Editing a nanobody against a bacterial four-helix bundle protein

The target is a four-helix bundle protein from bacteria.

Target sequence: MSVDKKVFDIRARTFLFSVRIIKLVDKLPRSISSRAIASQIVRSGTSVGANVEEAQNSSSKKEFIRGLTIALKESRETEYWLKLIAGVGLVPKGRLKSLLEENKELIRILTTIVKNAKKN

Starting nanobody (numbered sequentially along the chain): QVQLQESGGGLVQAGGSLRLSCAASGTSFDFLIMGWYRQAPGKEREFVAAITIEGSTRYADSVKGRFTISRDNAKNTVYLQMNSLKPEDTAVYYCAVLGLDLSRFKFHVYWGQGTQVTVSS

Modelled complex:
């Protein structure tokens, strides 16, 4: 399922993002430092979609904003780990380009949702 | 709740132009992403173009350079300027929007009824 097919479906996009993060982690070296990074990025990267789903099921403005703020924080942390993986050279940088672009777009979307929800 | 008013389709000769419009309305909604998919007979629905509330755009490779998406946030209306049309652009074009319901704090994807675009050779 391509990202283009799901451009408007933020829940599906964040789920697919989690899948891509898990697949990336399976390609990392088995060194102690790579395993530590893998643990962090799996947690942060899969938490984005989990918090988007939780926010969609929220019963209040406060809960909605809290859940999406967490998703946004996790997506920014995930961006850091992706940049670190690229900077260390744990995988070829070309392999990360589309994942980094999707991460950045998710950050922008989540930022807008949180901002607009707070204004109301 | 969300209503999508589509217009601008029709019959045009190859090389011609059409402009699609889609106006989104709904009490207490933000329309975060607006755009189009299209579906030709016997084919799967495919992405055409999208534009975010901040103005970032995305295009399918098959339409890049020929189609331009834009939006008027005051009117919650998205426009697709289709130039250099080809017979393979013939399809039903569906307006699609990601709506944030600010009264219930939910988001959903909403679809228009579809507008026929026919490009004759």
């Amino acid at each position: 399922m391509s990202v283009d097919k799901k451009v408007f479906d933020i829940r599906a996009r964040t789920f697919l993002f989690s899948v891509r993060i898990i697949k990336l982690v399976d390609k990392l070296p088995r060194s102690i430092s790579s395993r530590a990074i893998a643990s962090q990025i799996v947690r942060s990267g899969t938490s984005v979609g989990a918090n988007v789903e939780e926010a969609q099921n929220s019963s209040s403005k406060k809960e909605f904003i809290r859940g999406l703020t967490i998703a946004l924080k996790e997506s920014r942390e995930t961006e850091y780990w992706l940049k670190l993986i690229a900077g260390v050279g744990l995988v070829p940088k070309g392999r990360l380009k589309s994942l980094l672009e999707e991460n950045k777009e998710l950050i922008r979307i989540l930022t807008t949702i949180v901002k607009n929800a707070k204004k109301n | 709740q969300v209503q999508l008013q589509e217009s601008g389709g029709g019959l045009v000769q190859a090389g011609g132009s059409l402009r699609l419009s889609c106006a989104a309305s709904g009490t207490s909604f933000d329309f975060l992403i607006m755009g189009w998919y299209r579906q030709a007979p016997g084919k799967e629905r495919e992405f055409v173009a999208a534009i975010t509330i901040e103005g970032s755009t995305r295009y399918a490779d098959s339409v890049k350079g020929r189609f331009t998406i834009s939006r008027d946030n005051a009117k919650n209306t998205v426009y697709l300027q289709m130039n250099s049309l080809k017979p393979e652009d013939t399809a039903v074009y569906y307006c699609a929007v990601l709506g944030l319901d600010l009264s219930r704090f939910k988001f959903h994807v909403y679809w228009g009824q579809g507008t026929q675009v026919t490009v004759s050779s």

All structures here, and all verdicts on whether an edit strengthens, weakens or preserves binding, come from computation rather than measurement.

1. Q: What does Glu54→His do in the nanobody's CDR2? A: The mutant is predicted to bind more tightly and becomes the incumbent. Glutamate hydrogen-bonds to the target's Thr112. Histidine keeps that bond, adds one to the backbone of Arg108 and packs against that residue, probably because its ring offers both polar atoms and a flat surface.

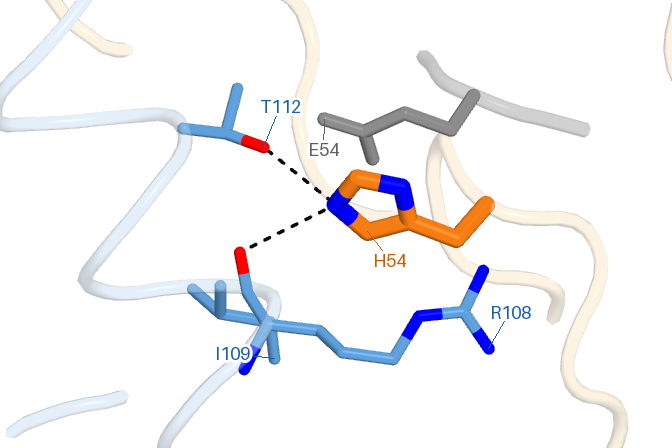
Glu54→His beside Arg108, Ile109 and Thr112, with the old side chain gray, the new one orange and target residues blue. Only one of the repeated predictions is pictured each time, with dashes for its possible hydrogen bonds; only those that persist from model to model count as bonds in the text.

2. Q: How does Asp30→Leu in CDR1 fare? A: It is predicted to be harmless but no improvement, so the incumbent stays. Leucine still rests against the target's Asn116 but cannot form aspartate's hydrogen bond to it, which suggests that bond is dispensable.

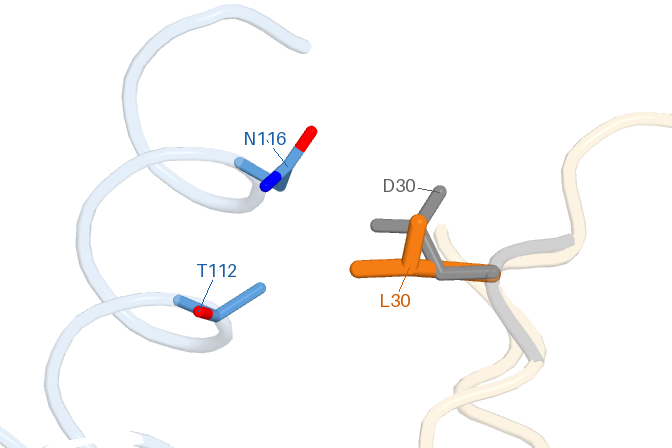
Asp30→Leu with target Thr112 and Asn116.

3. Q: What comes of Leu98→Asp in CDR3? A: It comes out ahead in the prediction and is carried forward. Leucine lies against the target's Phe8. Aspartate does too, while also touching Asp9 and hydrogen-bonding to the backbone of Ile10. That bond plausibly outweighs the cost of bringing acidic side chains together.

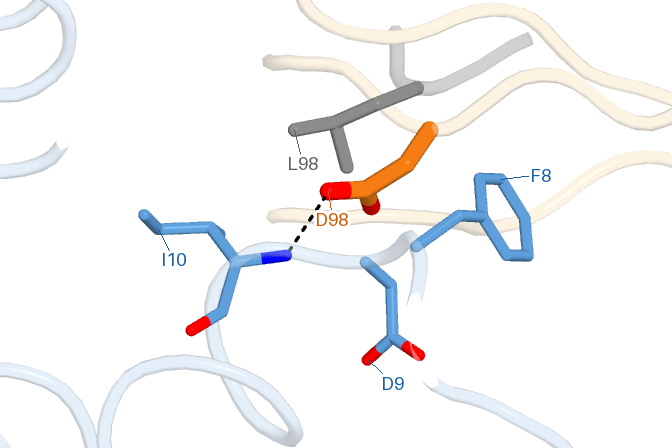
Leu98→Asp with target Phe8, Asp9 and Ile10.

4. Q: And His54→Gly in CDR2? A: This mutant is expected to be a weaker binder and is dropped. Glycine bonds to the target's Arg108 through its own backbone, but the packing against Arg108 and Ile109 and the bond to Thr112 disappear. The histidine side chain seems to matter.

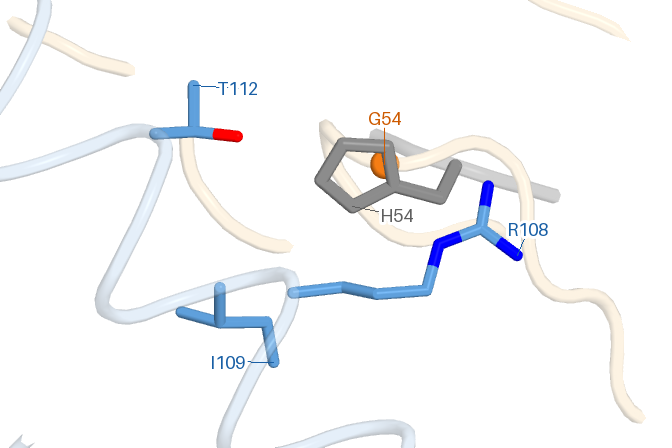
His54→Gly with target Arg108, Ile109 and Thr112.

5. Q: What follows from Leu32→Lys in CDR1? A: It is far inferior by the score and is discarded. Leucine sits against the target's Ile113, whereas the lysine mutant yields no reliable model of the complex. A charge may be unwelcome on this hydrophobic patch, though there are no new contacts to confirm it.

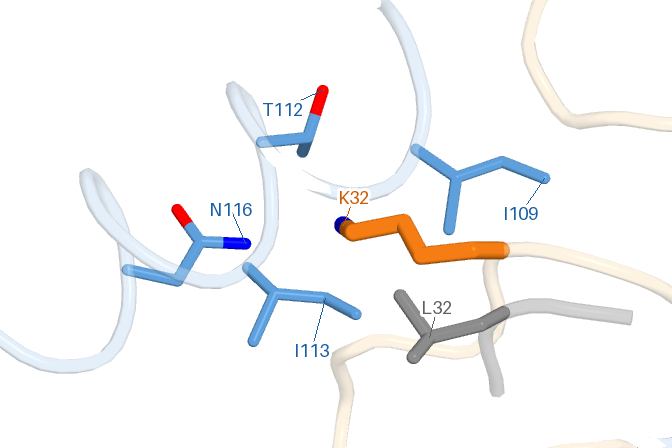
Leu32→Lys with target Ile109, Thr112, Ile113 and Asn116.

6. Q: How do Ile33→Leu in CDR1 and Arg58→Trp in CDR2 work together? A: The pair is predicted to be very harmful, and neither is kept. Residue 33 shifts from the target's Phe8 and Asp9 to Val7 and Phe8. Tryptophan lies against Val7 and Glu105, giving up arginine's salt bridge to Glu102 and hydrogen bond to the Val7 backbone. Those losses may be responsible, but the edits cannot be separated.

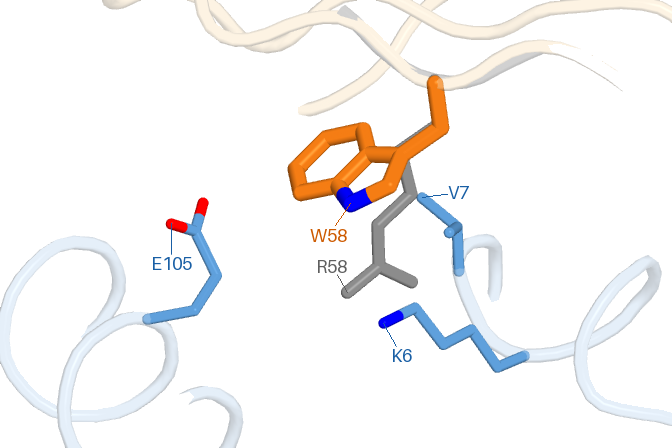
Arg58→Trp with target Lys6, Val7 and Glu105, the old binder laid onto the new pose.

7. Q: What about Leu102→Thr with Phe107→Asn, both in CDR3? A: The mutant falls far behind in the prediction, leaving the incumbent in place. Threonine loses leucine's contact with the target's Asn120. Asparagine hydrogen-bonds to Gln56 but lacks phenylalanine's packing against Ile10, Arg11, Gln56, Phe64 and Ile113. Vacating that partly hydrophobic site is a likely cost, though either edit could contribute.

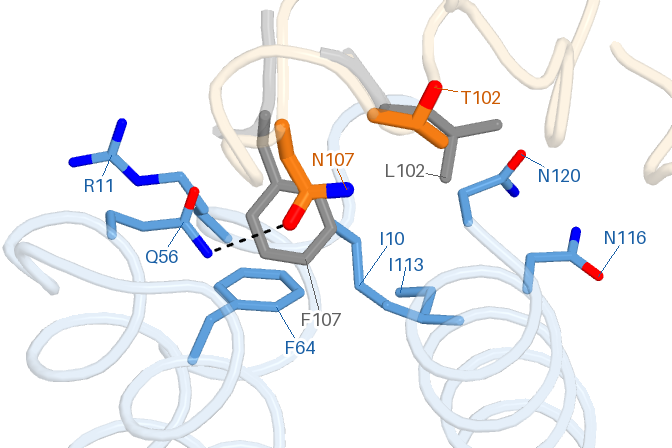
Leu102→Thr and Phe107→Asn with target Ile10, Arg11, Gln56, Phe64, Ile113 and Asn120.

8. Q: What happens when Asp30→Leu in CDR1 accompanies Ala50→Gln in CDR2? A: The result is expected to be a stronger binder, and both edits enter the incumbent. Leu30 again touches the target's Asn116 without a hydrogen bond. Alanine only grazes Phe8, while the longer, polar glutamine bonds to the Phe8 backbone and to Arg13. Since Asp30→Leu alone made no real difference on an earlier incumbent, glutamine probably supplies the gain.

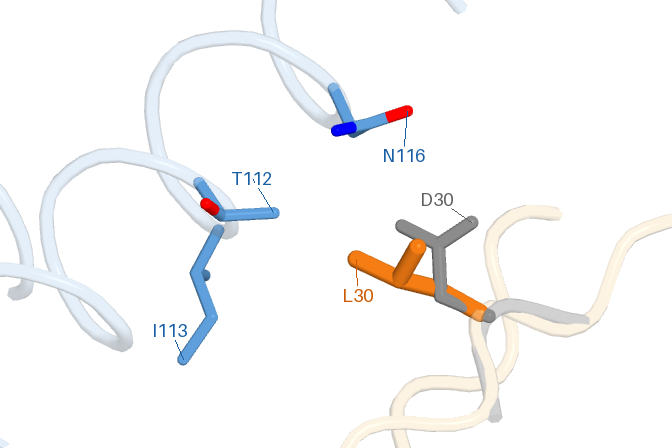
Asp30→Leu with target Thr112, Ile113 and Asn116.

9. Q: Where do Lys106→Leu and Phe107→Ser leave CDR3? A: The mutant is predicted to bind more weakly and is set aside. Leucine merely brushes the target's Gln56 and Asn57, losing lysine's bonds to the Gln56 and Ser58 backbones. Residue 107, now serine, hydrogen-bonds to Arg11 and Gln56 but loses the ring's packing. Polar bonds again seem a poor substitute there, although the blame may be shared.

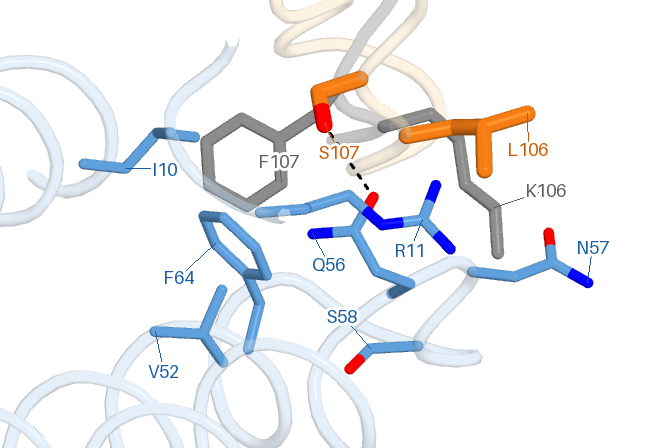
Lys106→Leu and Phe107→Ser with target Ile10, Arg11, Gln56, Asn57, Ser58 and Phe64.

10. Q: What is the effect of Thr52→Ile in CDR2? A: The edit is predicted to be harmful and is not kept. Both residues pack against the target's Glu105 and Ile109, but only threonine hydrogen-bonds to Glu105. Its hydroxyl probably suits that carboxylate better than extra hydrocarbon does.

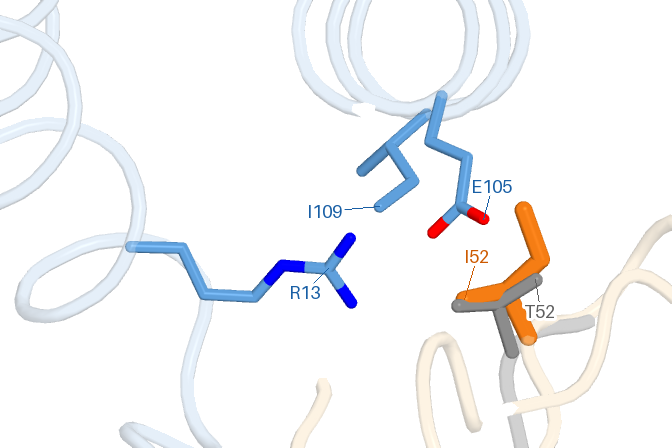
Thr52→Ile with target Arg13, Glu105 and Ile109.

11. Q: How does CDR3 respond to Asp98→Glu plus Phe107→Trp? A: The mutant is far inferior by the score, so the incumbent holds. The nanobody binds in a different modelled pose. Glutamate makes no lasting contact, forfeiting the bond to the target's Ile10 backbone, and tryptophan lies against Ser60, Lys61 and Phe64, away from Ile10 and Ile113. Both edits keep the chemistry but add size, and either might upset the fit.

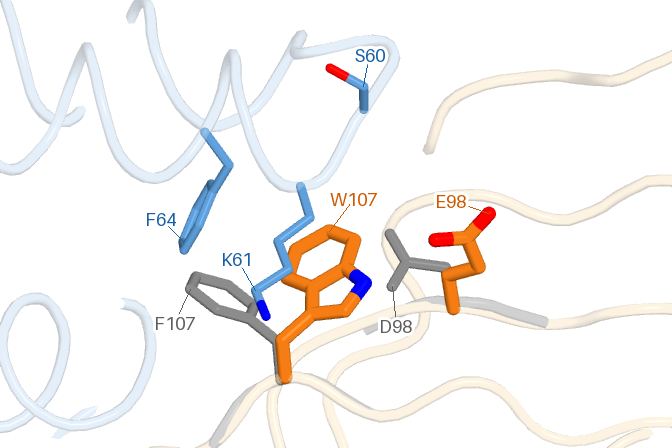
Phe107→Trp and Asp98→Glu with target Ser60, Lys61 and Phe64, the old binder laid onto the new pose.

12. Q: What does Asp98→Phe in CDR3 bring? A: It comes out behind in the prediction and is dropped. The ring touches the target's Phe8, Asp9 and Ile10 and removes the like-charge pairing with Asp9, but cannot bond to the Ile10 backbone. Leucine lacked that bond too, suggesting it matters more here than hydrophobic bulk.

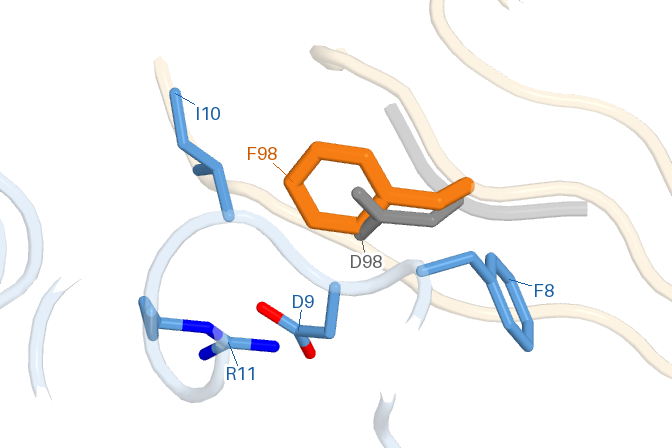
Asp98→Phe with target Phe8, Asp9, Ile10 and Arg11.

13. Q: And Leu30→Phe in CDR1? A: A weaker binder is expected, so leucine stays. Phenylalanine keeps the contact with the target's Asn116 and adds Thr112, which does not explain the decline. The nanobody's Leu32 loses touch with target Ile109, so the ring may disturb its neighbours.

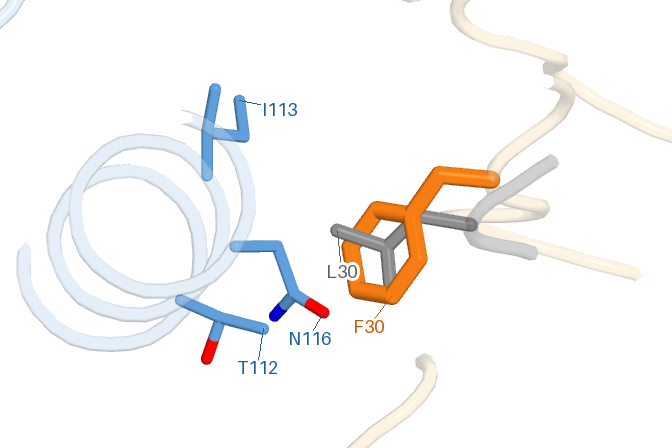
Leu30→Phe with target Thr112, Ile113 and Asn116.

14. Q: How does Ile33→Lys in CDR1 turn out? A: The mutant is predicted to bind much more weakly and is rejected. Lysine trades isoleucine's packing on the target's Asp9 and Ile10 for a bond to the Phe8 backbone. The nanobody's Tyr37 and Gln50 lose their bonds to that backbone, so lysine may be displacing useful partners.

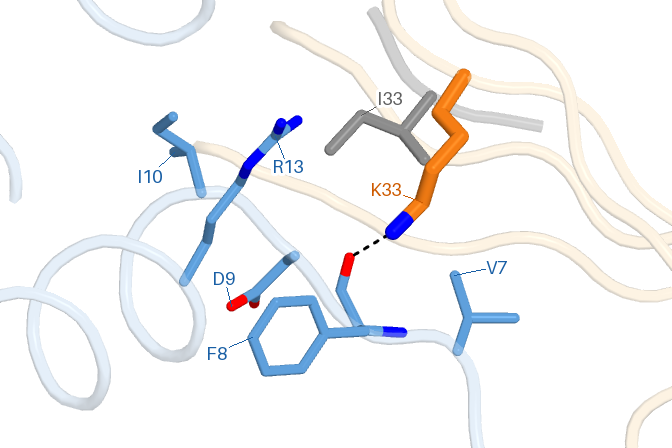
Ile33→Lys with target Val7, Phe8, Asp9, Ile10 and Arg13.

15. Q: What results from Ile53→Glu in CDR2 with Phe105→Ser in CDR3? A: The pair is inferior by the score and is not adopted. Glutamate hydrogen-bonds to the target's Thr112, which isoleucine hardly reaches. Serine retains contact with Phe64 but loses the ring's contacts with Lys61 and Ala117. The lost packing may outweigh the new bond, though neither edit is tested alone.

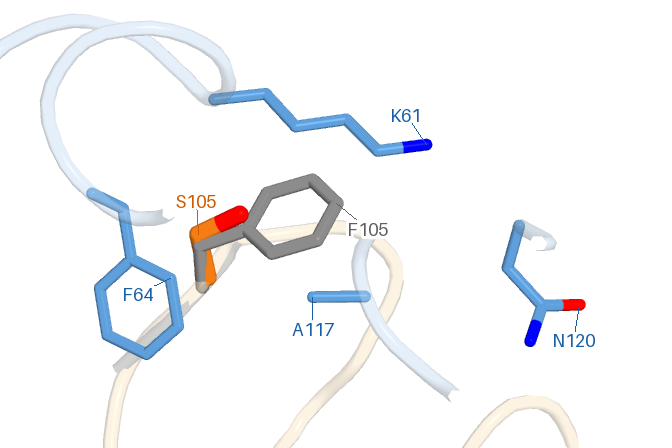
Phe105→Ser with target Lys61, Phe64, Ala117 and Asn120.

16. Q: What does Gln50→Tyr do in CDR2? A: It is predicted to be very harmful, and glutamine remains. Tyrosine packs against the target's Val7 and Phe8 but makes neither of glutamine's bonds, to the Phe8 backbone and Arg13. As it also falls behind despite offering more surface, this site seems to favor a slim polar side chain.

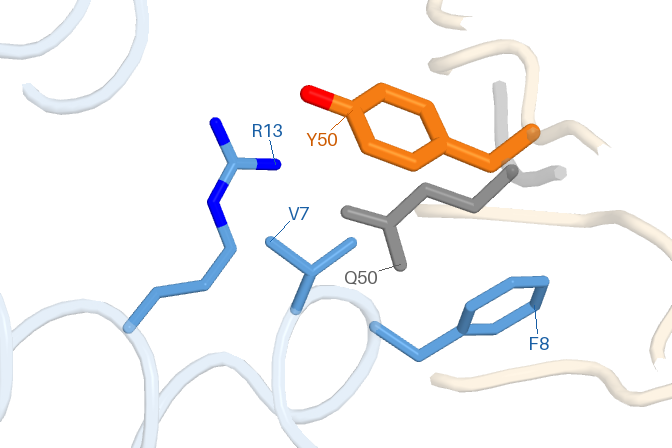
Gln50→Tyr with target Val7, Phe8 and Arg13.

The best design is mutant 8, carrying Asp30→Leu, Ala50→Gln, Glu54→His and Leu98→Asp. It is predicted to bind far more tightly than the starting nanobody, with a confidently modelled interface.

Final sequence: QVQLQESGGGLVQAGGSLRLSCAASGTSFLFLIMGWYRQAPGKEREFVAQITIHGSTRYADSVKGRFTISRDNAKNTVYLQMNSLKPEDTAVYYCAVDGLDLSRFKFHVYWGQGTQVTVSS

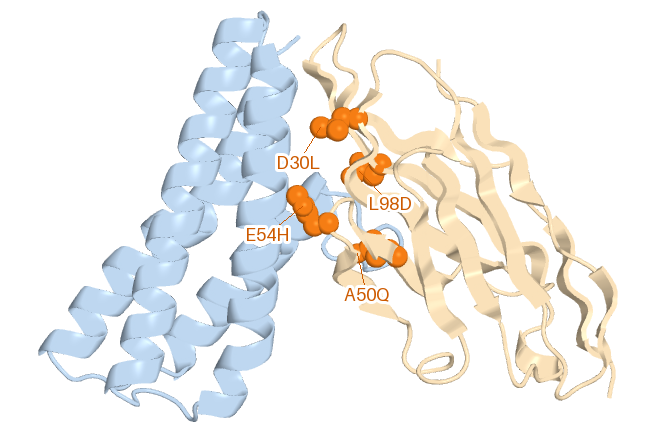
The final complex, target pale blue and nanobody pale orange, with side chains that differ from the start as orange spheres.

Against this target, the predictions favor well-placed hydrogen bonds around a hydrophobic centre. The nanobody's Gln50 and Asp98 reach the target's loop and helix backbone at Phe8 and Ile10, while its Thr52 and His54 engage the target helix carrying Glu105, Arg108 and Thr112. Hydrophobic Leu32 and Ile33 on the nanobody cover target Ile109, Ile113 and Ile10. Its Phe105 and Phe107, both against target Phe64, and its basic Arg58 and Lys106 also look worth keeping, though they were changed only in paired edits. Nanobody position 30 accepts aspartate or leucine. The predictions disfavor lysine at 32 or 33, aromatic rings at 30, 50 or 98, and removing the hydrogen-bonding side chains at 52 or 54.